Minibinder variants against a DUF1264 domain-containing protein

Target, a DUF1264 domain-containing protein from Pentapetalae (possibly one domain of it): MTRQVEAHHYCGHQNEDMRQCLIYDSPDADARLIGLEYIVSENLFLGLPDEEKPLWHSHEYEIKSGVLFMPGVPGPIERHDLEKVAKTYGKVFHFWQVDKGNNLPLGLPQIMMALTSDGQLDEDFLRGVEKRYGISVNKERENRAHITGPTHGIHPLANGGGKGLITELREVDCKPTDSVPRVFV

Starting binder, 89 residues: MVSEEDKKKMDELKKKVRKELKKGNLKEVAKLIEEEIPKIEDENIREVLTEAKALLEANIDDFDAGLMKSLKHLIEDNAIAYAGLLRIP

Structure prediction before any mutation:
Amino acid sequence: MTRQVEAHHYCGHQNEDMRQCLIYDSPDADARLIGLEYIVSENLFLGLPDEEKPLWHSHEYEIKSGVLFMPGVPGPIERHDLEKVAKTYGKVFHFWQVDKGNNLPLGLPQIMMALTSDGQLDEDFLRGVEKRYGISVNKERENRAHITGPTHGIHPLANGGGKGLITELREVDCKPTDSVPRVFV
Amino acid sequence: MVSEEDKKKMDELKKKVRKELKKGNLKEVAKLIEEEIPKIEDENIREVLTEAKALLEANIDDFDAGLMKSLKHLIEDNAIAYAGLLRIP
Repeated sequence: MTRQVEAHHYCGHQNEDMRQCLIYDSPDADARLIGLEYIVSENLFLGLPDEEKPLWHSHEYEIKSGVLFMPGVPGPIERHDLEKVAKTYGKVFHFWQVDKGNNLPLGLPQIMMALTSDGQLDEDFLRGVEKRYGISVNKERENRAHITGPTHGIHPLANGGGKGLITELREVDCKPTDSVPRVFV
Repeated sequence: MVSEEDKKKMDELKKKVRKELKKGNLKEVAKLIEEEIPKIEDENIREVLTEAKALLEANIDDFDAGLMKSLKHLIEDNAIAYAGLLRIP
């Protein structure tokens, strides 16, 4: 069973190809700032180096399944924006692993994986979210059936290339810059 | 690219919205936003303002603190609010 985190993104348009988001653990005023996301168009994603692509996830499943939504926004307005986002890719890092219960953002930042298929989401966790926000993912799935993902399909290297990723640090020796002494006589 | 004219209009709108939010006049905020939408050239700004108006109107009688946060981000930062689920490796 994979662990899952509810995340609230506030995503600004940097330009037509890029959005940038602050991520909180709730919509409340005292919510913890837990992470960051960059969202890029399919066109920008396809131009990334192959070794960068696994760090990015497609938004297609999250949107079509109904698990990504815009609280308080009427359905037609919501779906109009989600049609654009469904073709994009995101890169998410969380600095605060709030599911561990620590009162400080301890540990290394972790890349966050998107949900990619049915069966990954814990049903009880989902029921809680549905109750709190008054949504039905089954109804949203039906209403979003017309939405399509990336024009060229989800790139096979996206979503971790089908693998999980973890952050680690390696110790390295810091090499001094080569310099000559300055002598003033 | 957002024009200088659109930037000025948004700066003026932000000032008016801040004043009305201090008074709790959510209906006046929605009216201010509605009047500005047709004047904005940038499509992304128009869409964000349309979302802000819709958020206000759909929830006007029960506009909680979380929706207020979303509204402030929409107006101040051109930022759309999403909720979603992510998995931890």

The site centered on a target strand running from Arg3 to His13. Binder residues 80–88 lay along it as an added strand, with backbone hydrogen bonds to target Arg3, Val5, Ala7, His9 and Cys11, and also to Phe69 and Met113. The binder's third helix faced the target's Gly72–Pro74 loop and the helix after it, while its fourth helix covered target Tyr10.

All structures and binding effects described here were computed, and none was observed experimentally. Each mutant was made from, and compared with, the best design up to that point, called the baseline.

1. The paired replacements A79Y and Y82H scored far below the starting design. Binder Ala79, in the loop before the strand, had touched target Cys11. Binder Tyr82 had nestled among target Cys11, Leu68, Met70, Leu82 and Val85 while hydrogen bonding to Arg19 and Asp81. The mutant could not be placed reliably on the target. Histidine may have been too short and polar for this pocket, but the added bulk at position 79 could also have contributed.

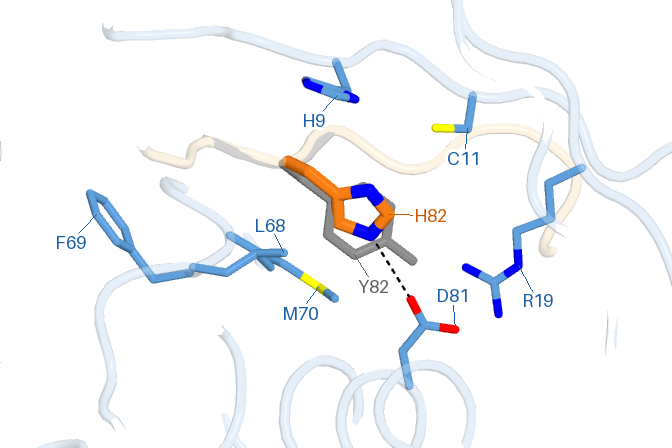
Y82H, with the old side chain in gray, the new one in orange, and target residues including Cys11, Arg19, Leu68, Met70 and Asp81 in blue. In every panel, a dashed line is a polar contact in that particular model; the discussion ignores those that don't recur across predictions.

2. A81P, near the start of the binder strand, was expected to help and became the baseline. Proline rested against target Tyr10 as alanine had. Elsewhere, binder Leu55 reached target Val73 and binder Pro89 reached target Gly164, although binder Glu51 came near the like charge of target Asp81. Proline lacks a backbone NH, but here its neighbors did the strand pairing, so its ring may have stiffened the segment without costing a bond to the target.

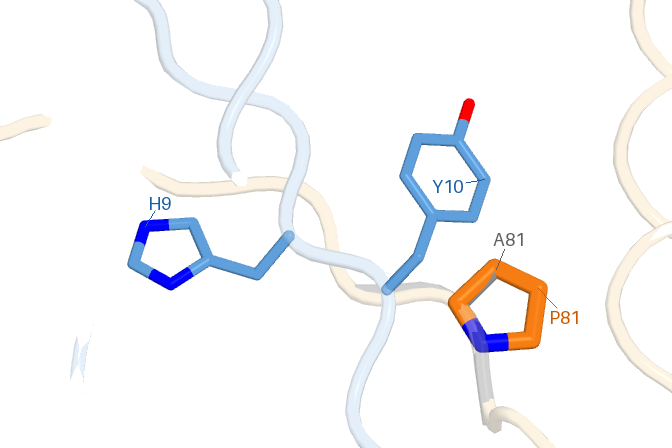
A81P beside target His9 and Tyr10.

3. P81W with P89L was expected to hurt badly, and both prolines stayed. Tryptophan extended beyond target Tyr10 to Pro27, Pro71 and His8, hydrogen bonding to the last. At the binder's C-terminus, proline had lain against target Ile111, Met113, Gly164 and Leu165, whereas leucine only grazed Arg3 and Leu165. Binder Arg87 also lost contacts with target Met113 and Ala114. The tryptophan's extra contacts thus did not make a better design, although this pair alone could not show which replacement was responsible.

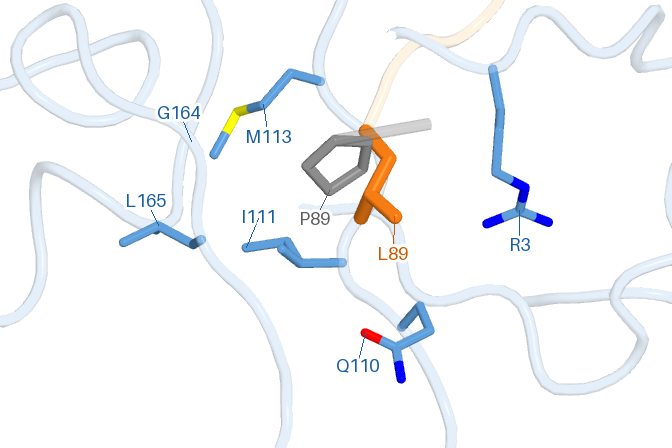
P89L with target Arg3, Ile111, Met113, Gly164 and Leu165.

4. A mutant carrying A54G and F63M scored level with the baseline and was set aside. In the binder's third helix, Ala54 had sat against target Pro74, while glycine only brushed Pro74 and Ile77. Binder loop position 63 made no lasting target contact with either side chain. The small alanine contact appeared dispensable in this combination.

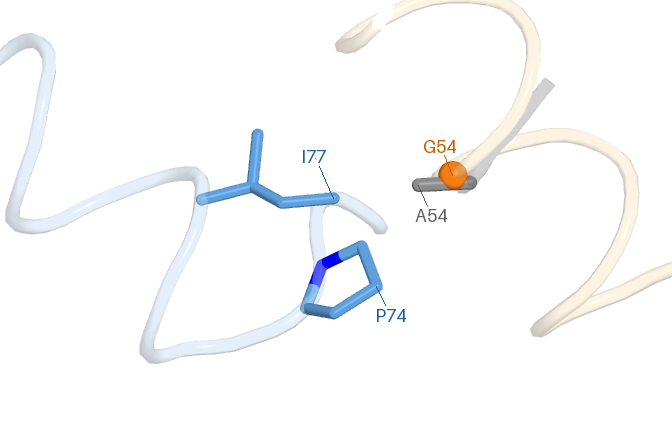
A54G opposite target Pro74 and Ile77.

5. G66K, in the binder's fourth helix, scored far below the baseline. Glycine had been just within reach of target Pro27, and with lysine no dependable model of the complex emerged. There may have been too little room for a long, charged side chain where this helix approached the target. Gly66 was retained.

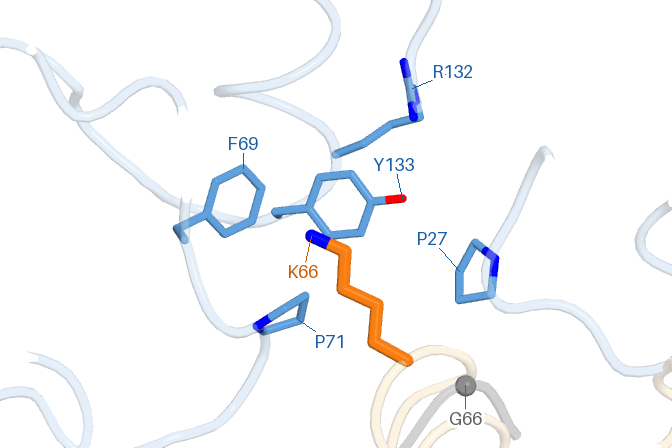
G66K laid onto the baseline's pose, with target Pro27, Phe69, Pro71, Arg132 and Tyr133.

6. L71F was expected to make little difference and was not kept. Neither leucine nor phenylalanine at this position in the binder's fourth helix engaged the target consistently. Binder Glu51 picked up a contact with target Ile77 and binder Ala79 lost one with target Cys11, with no evident net effect.

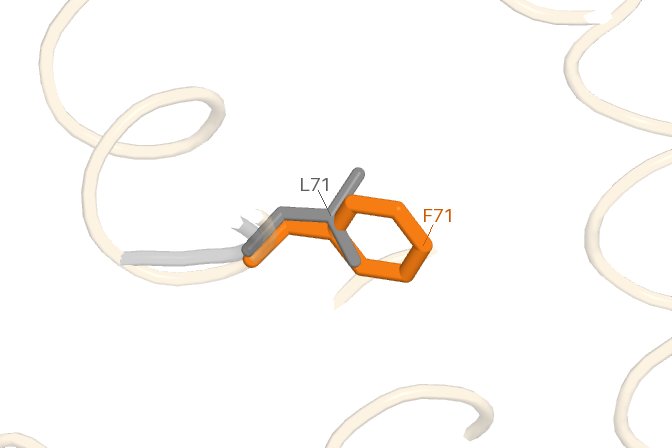
L71F, with no target residue near enough to draw.

7. With I88S, at the end of the binder strand, the design scored about the same, and isoleucine stayed. Serine preserved the backbone hydrogen bond to target Arg3 and the contacts with Arg3 and Met112, and added another hydrogen bond to Arg3. Backbone pairing seemed to matter more here than hydrophobic bulk.

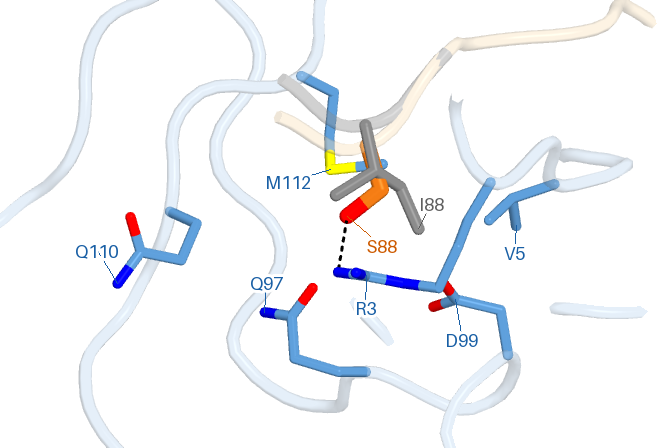
I88S among target Arg3, Val5, Asp99 and Met112.

8. The charge reversal K69E was expected to hurt severely. From the binder's fourth helix, Lys69 had stretched across target Tyr10 and Pro27 and donated a hydrogen bond to the backbone of Asp28. The mutant's position on the target was uncertain. Glutamate is shorter and cannot ordinarily donate that bond, and its charge may have been unwelcome near target Asp28. The baseline kept its lysine.

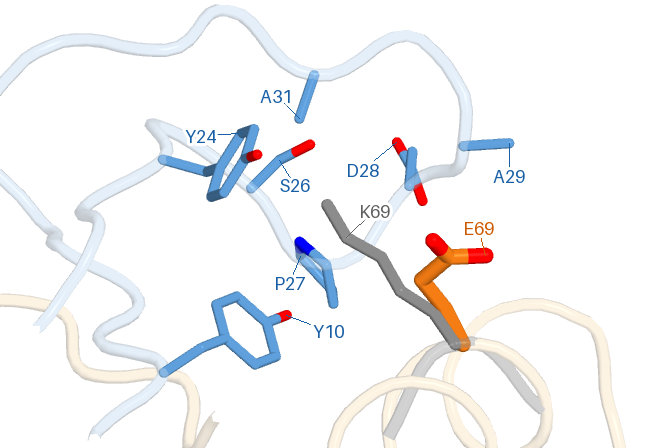
K69E laid onto the baseline's pose, near target Tyr10, Tyr24, Pro27 and Asp28.

9. Together, L55F and N78Q scored below the baseline and were dropped. Leu55, in the binder's third helix, had contacted target Gly72 and Val73, but phenylalanine kept only Gly72. Binder loop residue 78 skimmed target Cys11, Gly12 and His13 both before and after. A rigid aromatic ring may have fitted the target loop less well, though the two replacements were not tested separately.

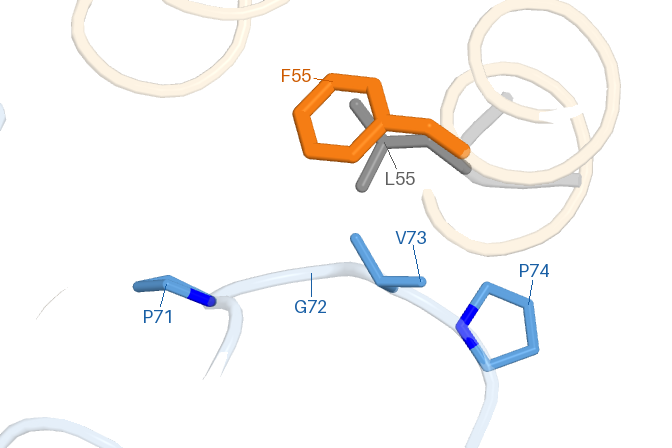
L55F beside target Pro71, Gly72, Val73 and Pro74.

10. A83R put the design far below the baseline. In the binder strand, Ala83 had paired with the backbone of target Phe69 and tucked its methyl group against Phe69 and Pro71. Arginine kept these contacts, reached target Tyr133 and hydrogen bonded to His8, while binder Leu55 lost target Val73. The contacts did not explain so large a drop. One possible cost was confining a large, charged group among aromatic residues.

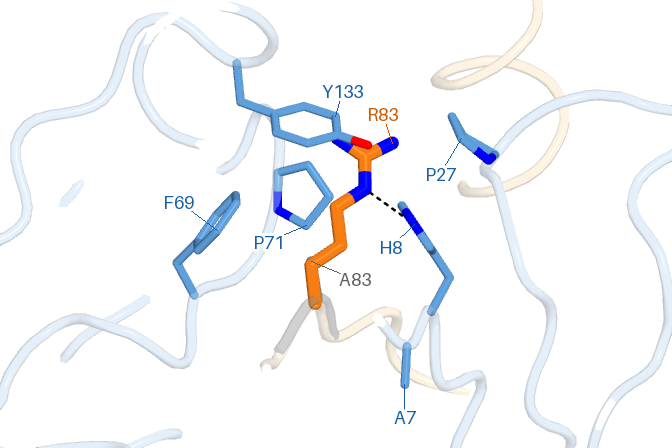
A83R with target His8, Phe69, Pro71 and Tyr133.

11. L85I scored above the baseline and was carried forward with A81P. In the middle of the binder strand, leucine had contacted target Glu6, Leu121 and Phe125. Isoleucine exchanged Glu6 for Leu115, giving it wholly hydrophobic partners, although binder Arg87 stopped packing against target Ala114. Side chains branched at the beta carbon also favor strands, so both fit and backbone preference may have contributed.

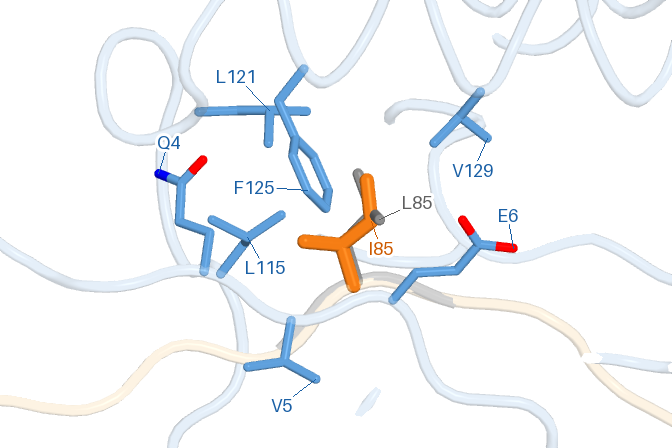
L85I among target Glu6, Leu115, Leu121 and Phe125.

12. Combining A83P and I85V was expected to hurt greatly, and neither was kept. The prediction gave no trustworthy arrangement of the two chains. Unlike position 81, binder Ala83 had made a backbone hydrogen bond with the target, at Phe69, and proline could have disrupted that pairing. Valine may also have fallen short of target Leu115, Leu121 and Phe125, which isoleucine had reached. The two effects could not be separated.

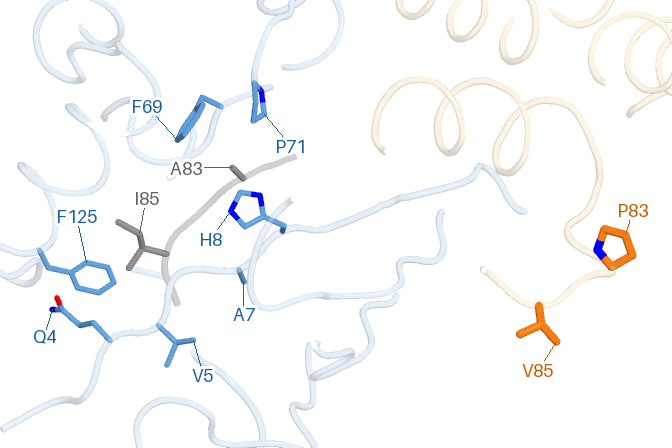
A83P and I85V laid onto the baseline's pose, with target Val5, Ala7, His8, Phe69, Pro71 and Phe125.

13. A58I, in the binder's third helix, scored far below the baseline. Both side chains touched target Pro74, and elsewhere binder Arg87 merely traded target Gln120 for Ala114. These small changes left the result unexplained. Isoleucine may have crowded the target loop or suited the helix less well than alanine, which was retained.

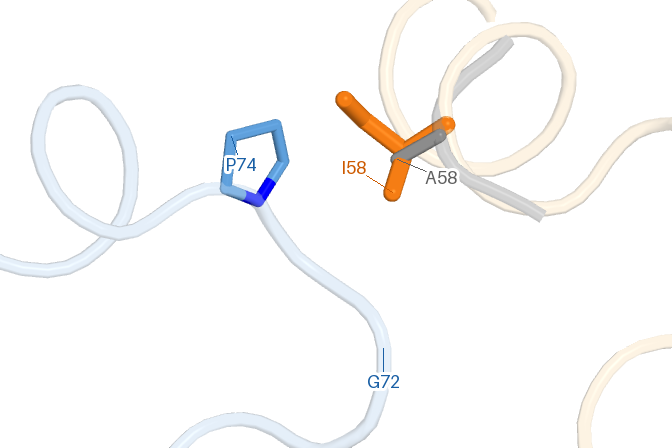
A58I facing target Gly72 and Pro74.

14. I80L was expected neither to help nor to hurt, so the baseline stood. At the first position of the binder strand, leucine maintained the backbone bond with target Cys11 and added a contact with Met70. Meanwhile, binder Tyr82 lost its packing against target Asp81, and binder Arg87 exchanged target Thr2 and Gln120 for Ala114. Either aliphatic side chain appeared adequate.

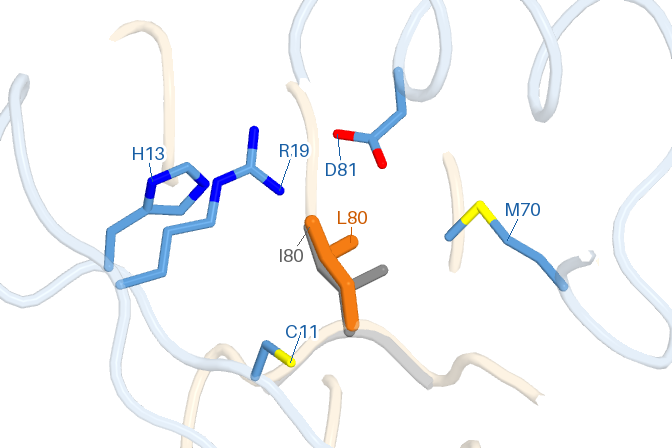
I80L near target Cys11, His13, Arg19 and Met70.

15. The E47Y and Y82T mutant scored below the baseline and was not adopted. In the binder's third helix, Glu47 had formed a salt bridge with target Lys84 while lying near the like charge of Asp81. Tyrosine instead lay against target Ile77, His80 and Asp81 and hydrogen bonded to the Ile77 backbone. Binder Thr82 kept the backbone bond to target His9 and contact with Leu68 and Met70, but lost the rest of the pocket, including the hydrogen bonds to Arg19 and Asp81. The underfilled pocket, the missing salt bridge or both could have been responsible.

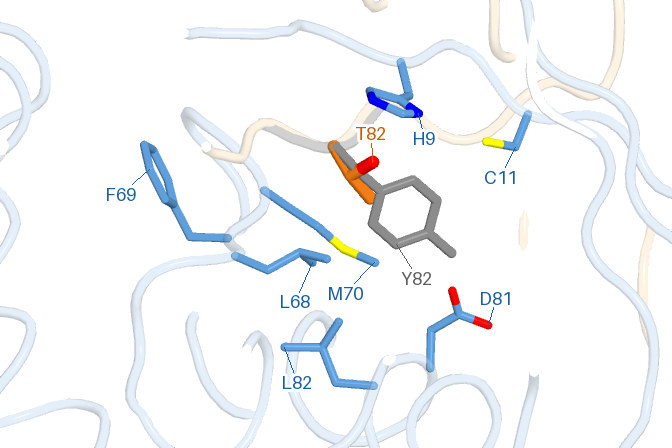
Y82T with target His9, Cys11, Leu68, Met70, Asp81 and Leu82.

16. P89L alone scored on a par with the baseline, and proline stayed. The binder's terminal leucine retained contact with target Met113 and Gly164 and added Thr2, while binder Arg87 exchanged target Leu115 and Gln120 for Ala114. This tolerance pointed to P81W as the likelier cause of the drop in mutant 3, although the baseline had since acquired L85I.

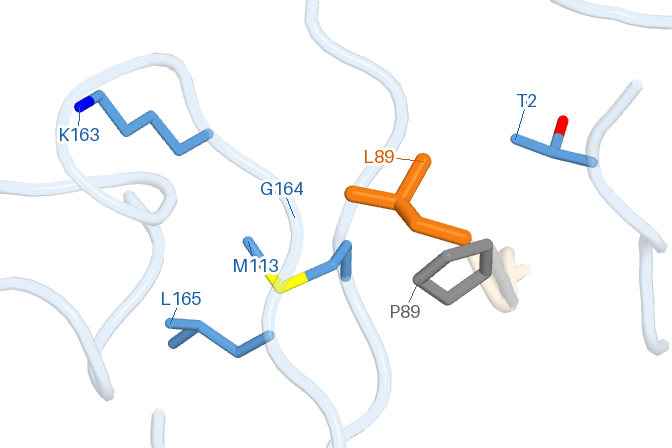
P89L beside target Thr2, Met113 and Gly164.

17. E51I and H73F were jointly expected to help, and both entered the baseline. In the binder's third helix, Glu51 had placed a negative charge near target Asp81, whereas isoleucine settled against Val73 and Ile77. In the fourth helix, binder His73 had touched target Tyr10, and phenylalanine reached both Tyr10 and Tyr24. Binder Ala54 and Ile80 also gained contacts with target Ile77 and Met70, respectively. Relief of charge repulsion and broader nonpolar packing were both plausible reasons, and neither replacement could be credited alone.

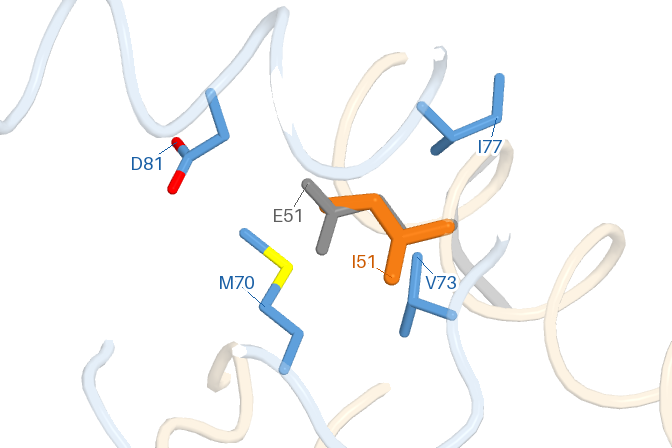
E51I among target Met70, Val73, Ile77 and Asp81.

18. T50Q with N78Q scored much like the baseline and was not carried forward. Thr50, in the binder's third helix, had lightly touched target Ile77, and glutamine found no persistent partner. Binder residue 78 remained at the fringe of target Cys11, Gly12 and His13. Both positions appeared peripheral, which suggested, without proving, that L55F had been the liability in mutant 9.

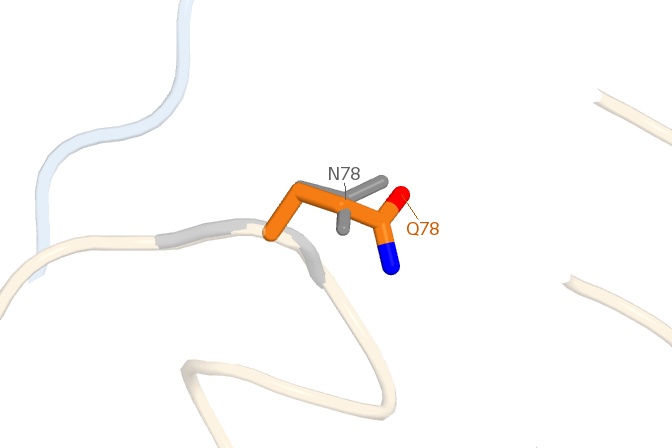
N78Q, with no target residue close enough to be shown.

The best design overall was mutant 17, which combined E51I, H73F, A81P and L85I. It scored far above the starting design, and its interface was predicted with confidence.

Final binder: MVSEEDKKKMDELKKKVRKELKKGNLKEVAKLIEEEIPKIEDENIREVLTIAKALLEANIDDFDAGLMKSLKFLIEDNAIPYAGILRIP

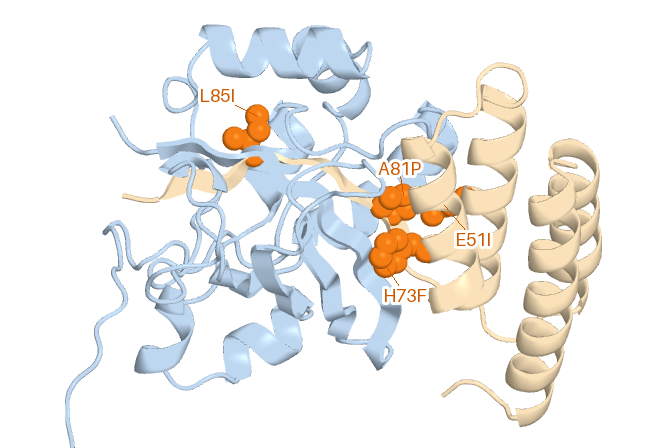
The whole final complex, with the target in pale blue, the binder in pale orange and the side chains changed from the start as orange spheres.

Against this target, the predictions favored a binder strand with backbone pairing at positions 80, 82–84 and 86–88. Its preferred side chains were proline at 81, tyrosine at 82 to fill the pocket and reach target Arg19 and Asp81, a small alanine at 83, and isoleucine at 85 against target Leu115, Leu121 and Phe125. In the binder helices, they favored small residues at 58 and 66, lysine at 69, and the nonpolar pair of Ile51, facing target Val73 and Ile77, and Phe73, facing target Tyr10 and Tyr24. Binder positions 50, 54, 63, 71, 78, 80, 88 and 89 each tolerated a replacement without evident gain.

The predictions disfavored isoleucine at binder position 58, lysine at 66, glutamate at 69, arginine at 83 and probably tryptophan at 81. On the less certain evidence of paired replacements, they also argued against shrinking binder Tyr82, placing proline at 83 or putting an aromatic ring at 55.